Side-chain changes in a helical minibinder against an archaeal Roadblock/LAMTOR2 protein

The target was a Roadblock/LAMTOR2 domain-containing protein from Archaea.

Target sequence: MRTNQGKLVVNVAEKDILLKRFVGDFRKISGVEGCVITSSDGAILASDVSGNVNEEELGAITVFSAGIGSQLDSELKLGKLEKIVVEGPDYKIISIQSGPVFVGLSTAANVSVDMISSEVQDIASKLKEVV

Starting binder sequence: NLFEKIDALAEVHVEEYKELIEEKIEKLKRLLEENPDDEDAEERRKQIAKLEDTLENLEELIEDRKERFIKVVKERLEREEEEEEEEGEEEEN

All structures and binding outcomes were computed predictions, with no experimental support.

The first variant applied N1K/L61M/R76K to the starting design, the initial parent sequence. Binder Asn1 had grazed target Glu57, Leu61 had rested on target Leu72, and Arg76, in the second helix, had formed salt bridges to target Asp41 and Glu56. The changes were predicted to make the binder far less potent. Met61 added contact with target Gln71, but neither new lysine held the target. Lysine keeps arginine's charge but offers fewer hydrogen bonds, a possible cause that was not isolated.

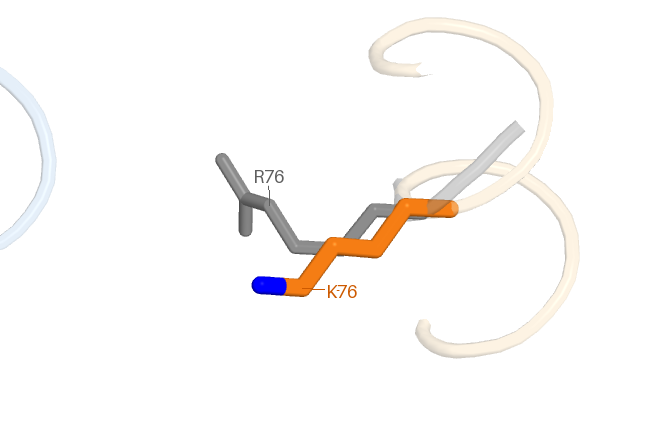
R76K, with the old binder laid onto the new pose and the old side chain gray, the new orange and target residues blue, though none was near enough to draw here. Here and below, any dashes link polar atoms that lie close in one sampled model; a bond that most other predictions lack is treated as absent in the text.

Y17W changed a first-helix tyrosine that had lain against target Ile68 and Leu72. With this change, predicted affinity climbed, and the variant became the parent sequence. Trp17 kept both contacts and also reached target Gly69 and Leu78, suggesting that the larger ring covered this hydrophobic patch more fully.

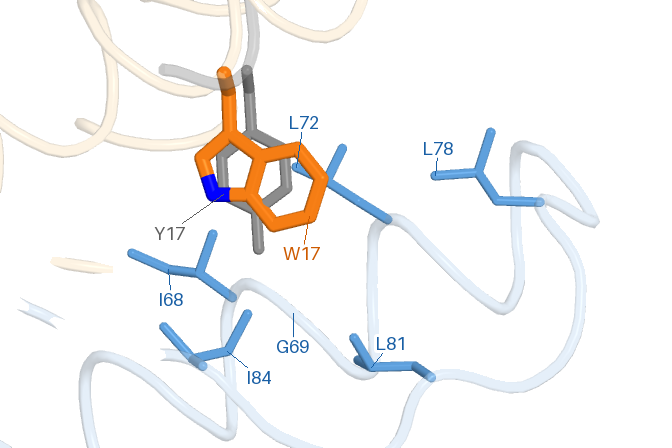
Y17W with target Ile68, Gly69, Leu72, Leu78, Leu81 and Ile84.

In I6M/H13F/L61F/R76E, binder Ile6 had touched target Phe64, His13 had hydrogen-bonded to target Ser65, Leu61 had met target Leu72, and Arg76 had bridged the two target acids. Compared with the parent sequence, its modelled binding was judged much worse. Met6 and Phe61 retained their packing, but Phe13 could not form the hydrogen bond, and Glu76 disengaged. Placing an acid opposite acids probably contributed.

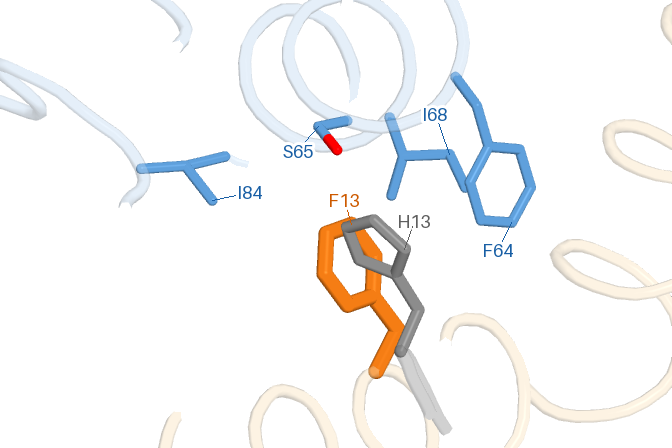
H13F with target Phe64, Ser65, Ile68 and Ile84.

L61I altered only the binder leucine resting on target Leu72. The binder was predicted to be about equally potent, and the parent sequence was retained. Ile61 merely brushed target Gln71, so the lost contact apparently mattered little.

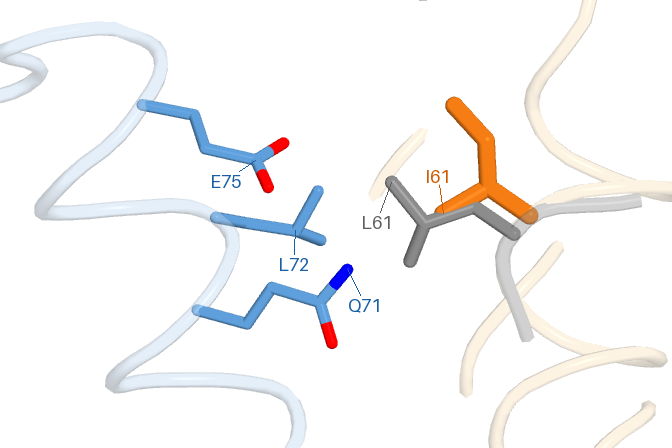
L61I with target Gln71, Leu72 and Glu75.

K50R/R65Y/K66R/F69P changed the second helix. Lys50 had hydrogen-bonded to the backbone of target Glu75, Arg65 to target Gly67 and Gln71, Lys66 had touched target Phe64, and Phe69 had covered target Ala60, Val63 and Phe64. Predicted affinity fell sharply. The complex could not be modelled reliably, leaving the new contacts unknown. Proline lacks a backbone hydrogen-bond donor and may have disrupted the helix.

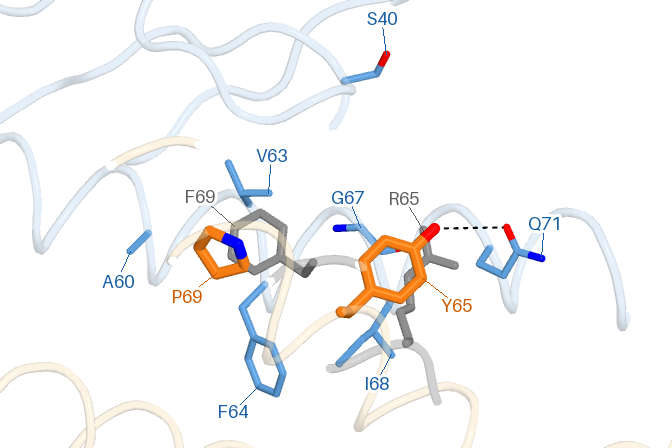
R65Y and F69P with target Ser40, Ala60, Val63, Phe64, Gly67, Ile68 and Gln71.

K50E/R76K/R79W replaced binder Lys50, which had contacted target Glu75 and Leu76, and both arginines paired with target Asp41. The variant's computed binding was judged far worse than that of the parent sequence. Glu50 only skimmed target Lys77, Lys76 only skimmed target Glu56, and Trp79 found no lasting partner. Losing the salt bridges was a likely cause.

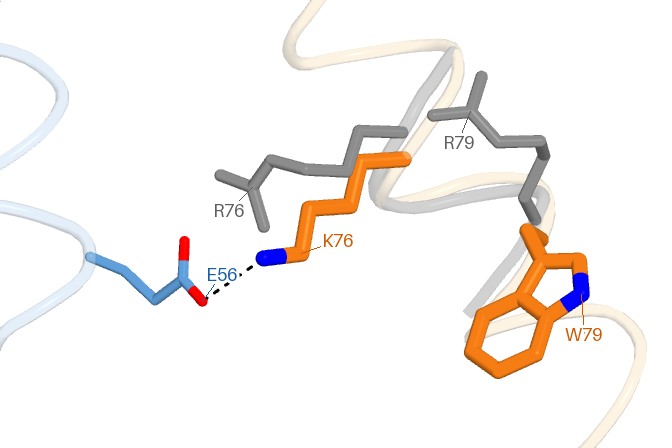
R76K and R79W with target Glu56, the old binder laid onto the new pose.

In L9A/K24H/K66A, binder Leu9 had sat against target Ile61, Phe64 and Val86, Lys24 had made no stable contact, and Lys66 had touched target Phe64. The changes were predicted to make the binder more potent and were carried forward. Both alanines still touched target Phe64, which binder His13 now also contacted, while His24 remained unengaged. Smaller, helix-favoring side chains may have eased the fit, although no single change could be credited.

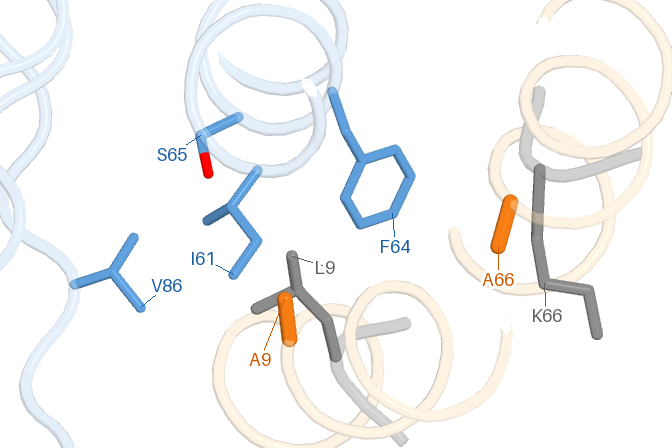
L9A and K66A with target Ile61, Phe64, Ser65 and Val86.

K5Y/R76E/R79K changed binder Lys5, which had lain on target Glu57, along with the arginines facing target Asp41. With these changes, modelled affinity dropped. The binder shifted, neither Glu76 nor Lys79 engaged, and Tyr5 reached target Ile61, Gly88, Tyr91 and Ile93. The new contacts apparently did not compensate for the missing salt bridges.

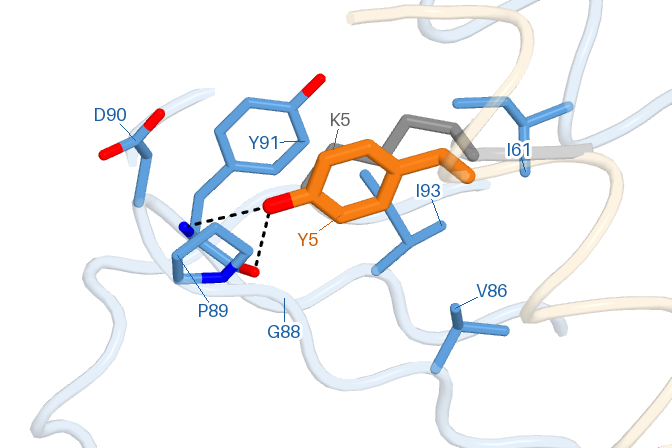
K5Y with target Ile61, Val86, Gly88, Pro89, Asp90, Tyr91 and Ile93, the old binder laid onto the new pose.

In L61G/R65K/A66G/R76M, binder Leu61 had touched target Gln71 and Leu72, Arg65 had hydrogen-bonded to target Gly67 and Gln71, Ala66 had met target Phe64, and Arg76 had held the acidic patch. Predicted binding was judged much worse than for the parent sequence. No trustworthy placement of the binder emerged. The flexible glycines may have loosened the helix, and uncharged methionine could not form salt bridges.

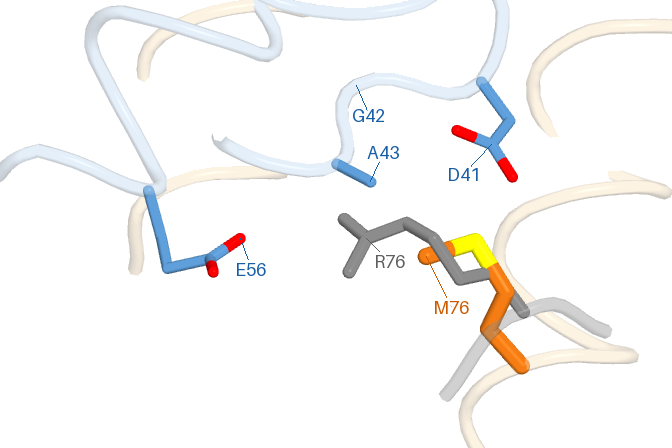
R76M with target Asp41, Gly42, Ala43 and Glu56, the variant laid onto the earlier design's pose.

K5Y was then made alone, replacing the lysine beside target Glu57. It was predicted to leave the binder less potent. Tyr5 touched target Glu57 and Ile61, so lost packing did not explain the result. A positive charge may have suited this acidic neighborhood better.

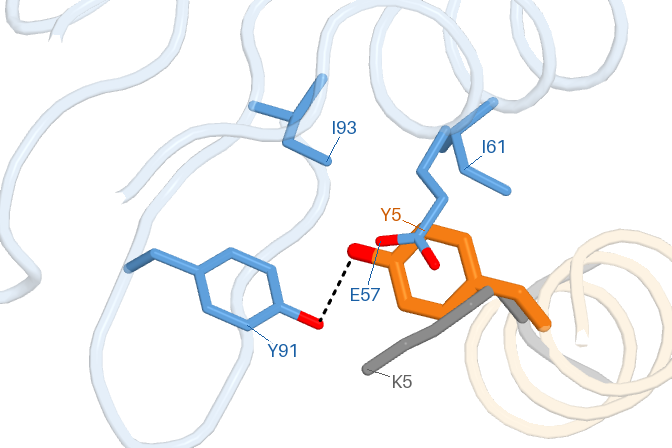
K5Y with target Glu57, Ile61, Tyr91 and Ile93.

E22K reversed the charge of a first-helix residue with no persistent target contact. Predicted affinity was essentially preserved, and the parent sequence stayed. Lys22 also remained clear of the target, which probably explained the tolerance.

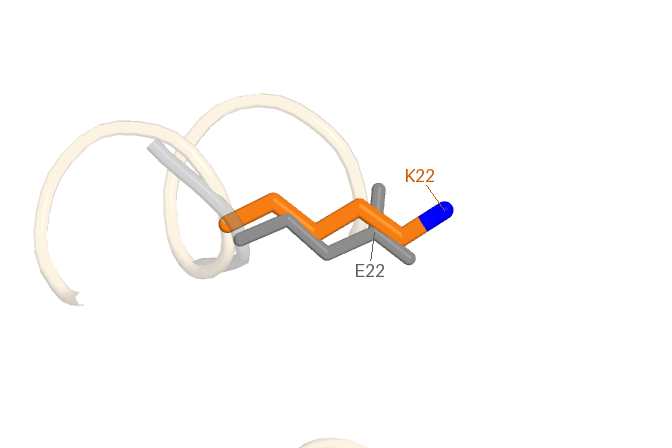
E22K, with no target residue near enough to draw.

In L2Y/K50R/R68K, binder Leu2 had touched target Glu57, Lys50 had touched target Glu75, and Arg68 had grazed target Gln71. The variant's modelled binding was judged far worse. Tyr2 spread over target Glu56, Glu57 and Ala60, Arg50 approached the like-charged target Lys77, and Lys68 made no stable contact. The unchanged binder Arg76 lost its salt bridge to target Asp41. That loss and the repulsion could both have contributed.

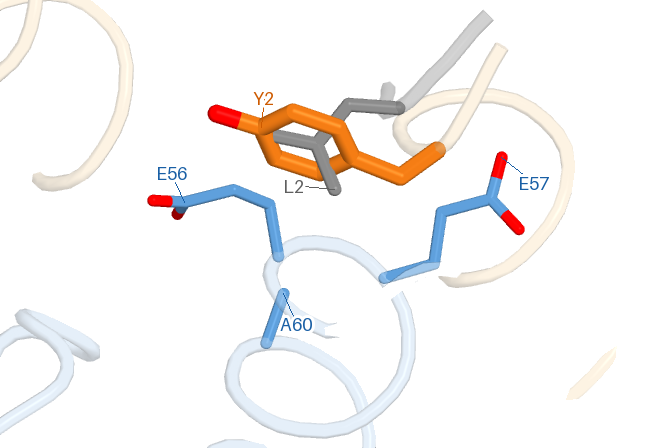
L2Y with target Glu56, Glu57 and Ala60.

In L2V/E16M/L51A/E82A, binder Leu2 had met target Glu57 and Leu51 had met target Leu76, while neither glutamate had engaged the target. The changes were predicted to increase potency, giving a new parent sequence. Val2 touched target Glu56 and Glu57, Met16 brushed target Ile84 and Val85, Ala51 only grazed target Leu76, and Ala82 stayed clear. Binder Lys5 and His24 gained contact with target Ile61 and Leu78, respectively. Removing two negative charges may have helped against an acidic surface, but the contributions were not separated.

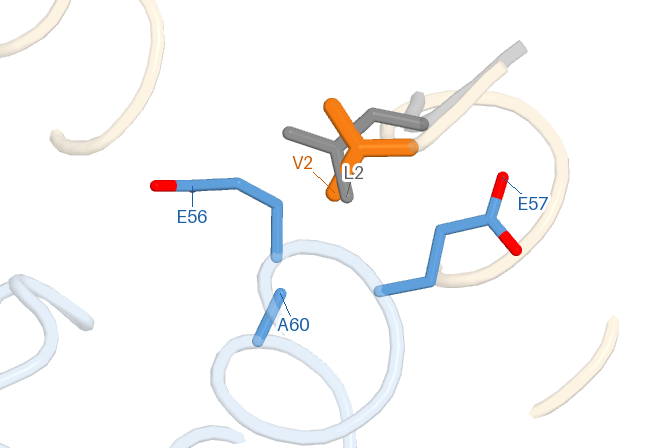
L2V with target Glu56, Glu57 and Ala60.

K50L replaced the binder lysine lying against target Glu75. Computed affinity held roughly steady, and the change was not kept. Leu50 made only glancing contact with target Glu75 and Leu76, implying that a positive charge was dispensable here.

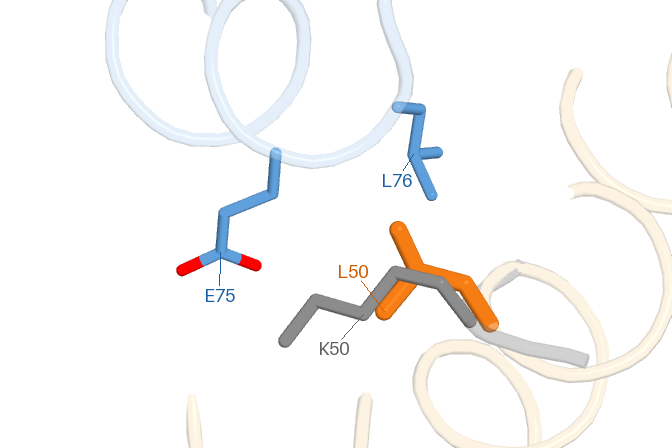
K50L with target Glu75 and Leu76.

In A9L/I62K/F69Y, binder Ala9 had touched target Ile61 and Phe64, Ile62 had lain on target Ile68, and Phe69 had covered target Ala60, Val63 and Phe64. Against the parent sequence, predicted binding was judged much worse. Leu9 kept only target Ile61, Lys62 disengaged, and Tyr69 met target Gly42 and Val63 but left Phe64. Leucine had occupied position 9 in earlier parent sequences, so the added charge and hydroxyl facing a nonpolar surface were the likelier causes.

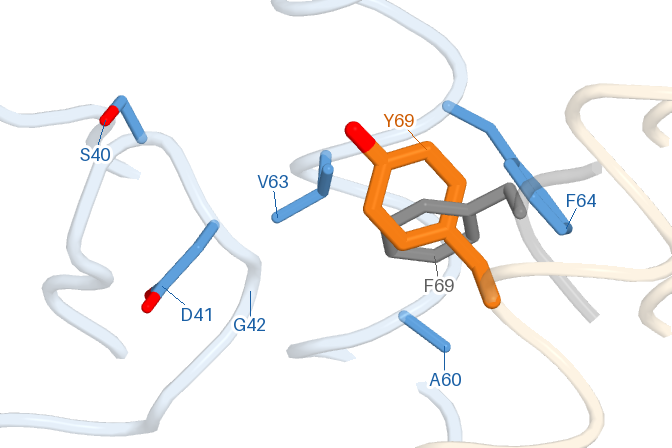
F69Y with target Ser40, Asp41, Gly42, Ala60, Val63 and Phe64.

In I6F/A10P/V73T, binder Ile6 had contacted target Ala60 and Phe64, Ala10 had contacted target Phe64, and Val73 had grazed target Asp41. The changes were predicted to make the binder far less potent. Phe6 still met target Phe64, but Pro10 hardly did, Thr73 disengaged, and binder Arg76 lost its salt bridge to target Asp41. New backbone hydrogen bonds from binder residues 4 to 6 to target Glu57 suggested that the first helix had rearranged, possibly because of the proline.

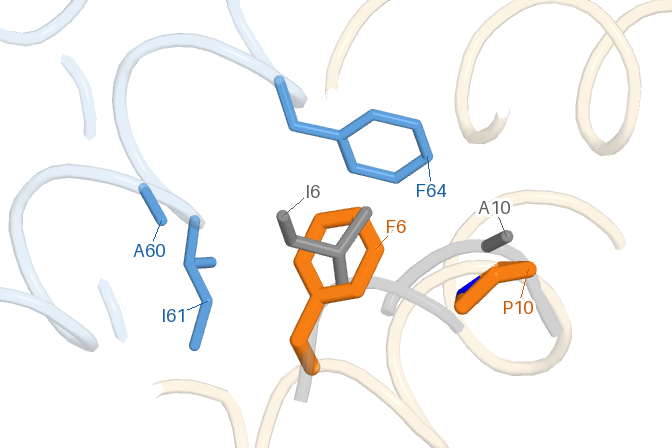
I6F and A10P with target Ala60, Ile61 and Phe64.

R65Q changed an arginine that had lain along target Phe64, Gly67 and Ile68 and hydrogen-bonded to target Gln71. Modelled affinity was largely preserved, and the parent sequence remained. Gln65 kept the hydrogen bond and the contact with target Ile68, suggesting that a neutral polar side chain sufficed.

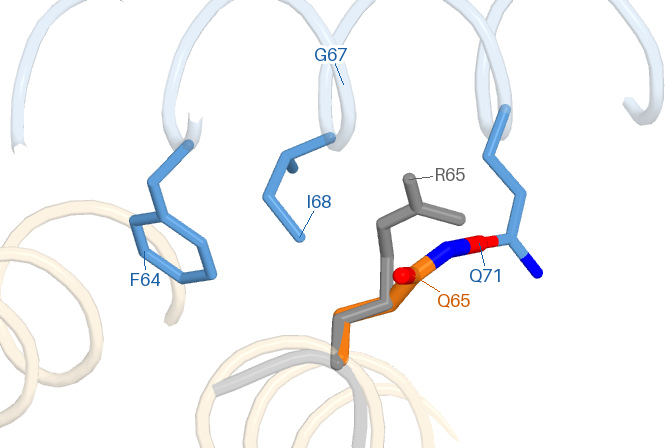
R65Q with target Phe64, Gly67, Ile68 and Gln71.

A66K restored lysine where the binder's alanine had touched target Phe64. Its predicted binding was judged about equivalent, and the change was not adopted. Lys66 also touched target Phe64, although binder His13 no longer did. The earlier gain from L9A/K24H/K66A therefore probably owed little to K66A.

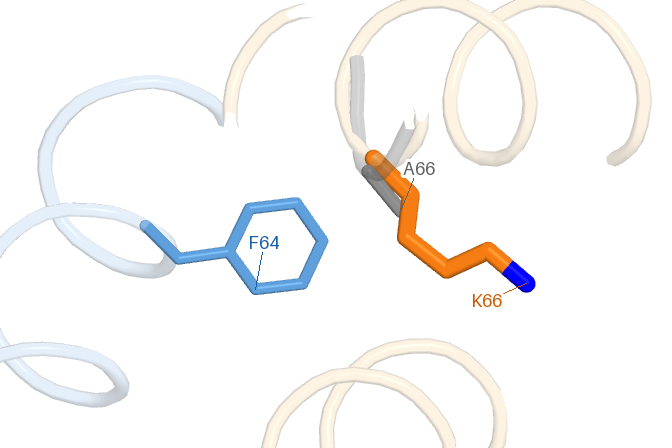
A66K with target Phe64.

The best design carried L2V/L9A/E16M/Y17W/K24H/L51A/K66A/E82A. It had a confidently modelled interface and was predicted to bind far better than the starting design.

Final binder sequence: NVFEKIDAAAEVHVEMWKELIEEHIEKLKRLLEENPDDEDAEERRKQIAKAEDTLENLEELIEDRAERFIKVVKERLEREEAEEEEEGEEEEN

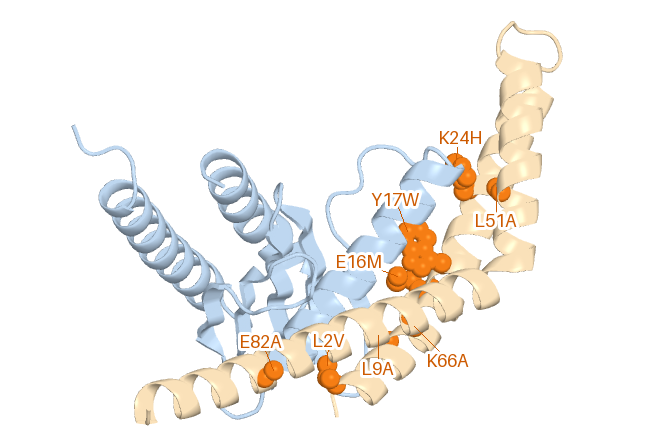
The final complex, with the target pale blue, the binder pale orange and side chains differing from the start as orange spheres.

Overall, the predictions favored two intact helices covering the target's hydrophobic surface from Ile61 to Leu78. Binder Ile6, Ala9, Ala10 and Phe69 surrounded target Phe64 with nonpolar side chains, Ile62 covered target Ile68, and His13 supplied a hydrogen bond to target Ser65. A large aromatic ring at binder position 17, reaching target Leu72 and Leu78, gave the only gain traced to a single change. Positive charge appeared to suit the acidic edge, with binder Lys5 beside target Glu57, Arg76 bridging target Asp41 and Glu56, and Arg79 also pairing with Asp41. Every variant that replaced Arg76 was predicted to bind worse, although it was never changed alone. Binder position 65 accepted arginine or glutamine opposite target Gln71, and positions 22, 50, 61 and 66 tolerated the single changes tried. The predictions disfavored tyrosine at position 5 and, on the evidence of combined changes only, proline or glycine within the helices, added polarity at positions 62 and 69, and loss of the arginines facing target Asp41.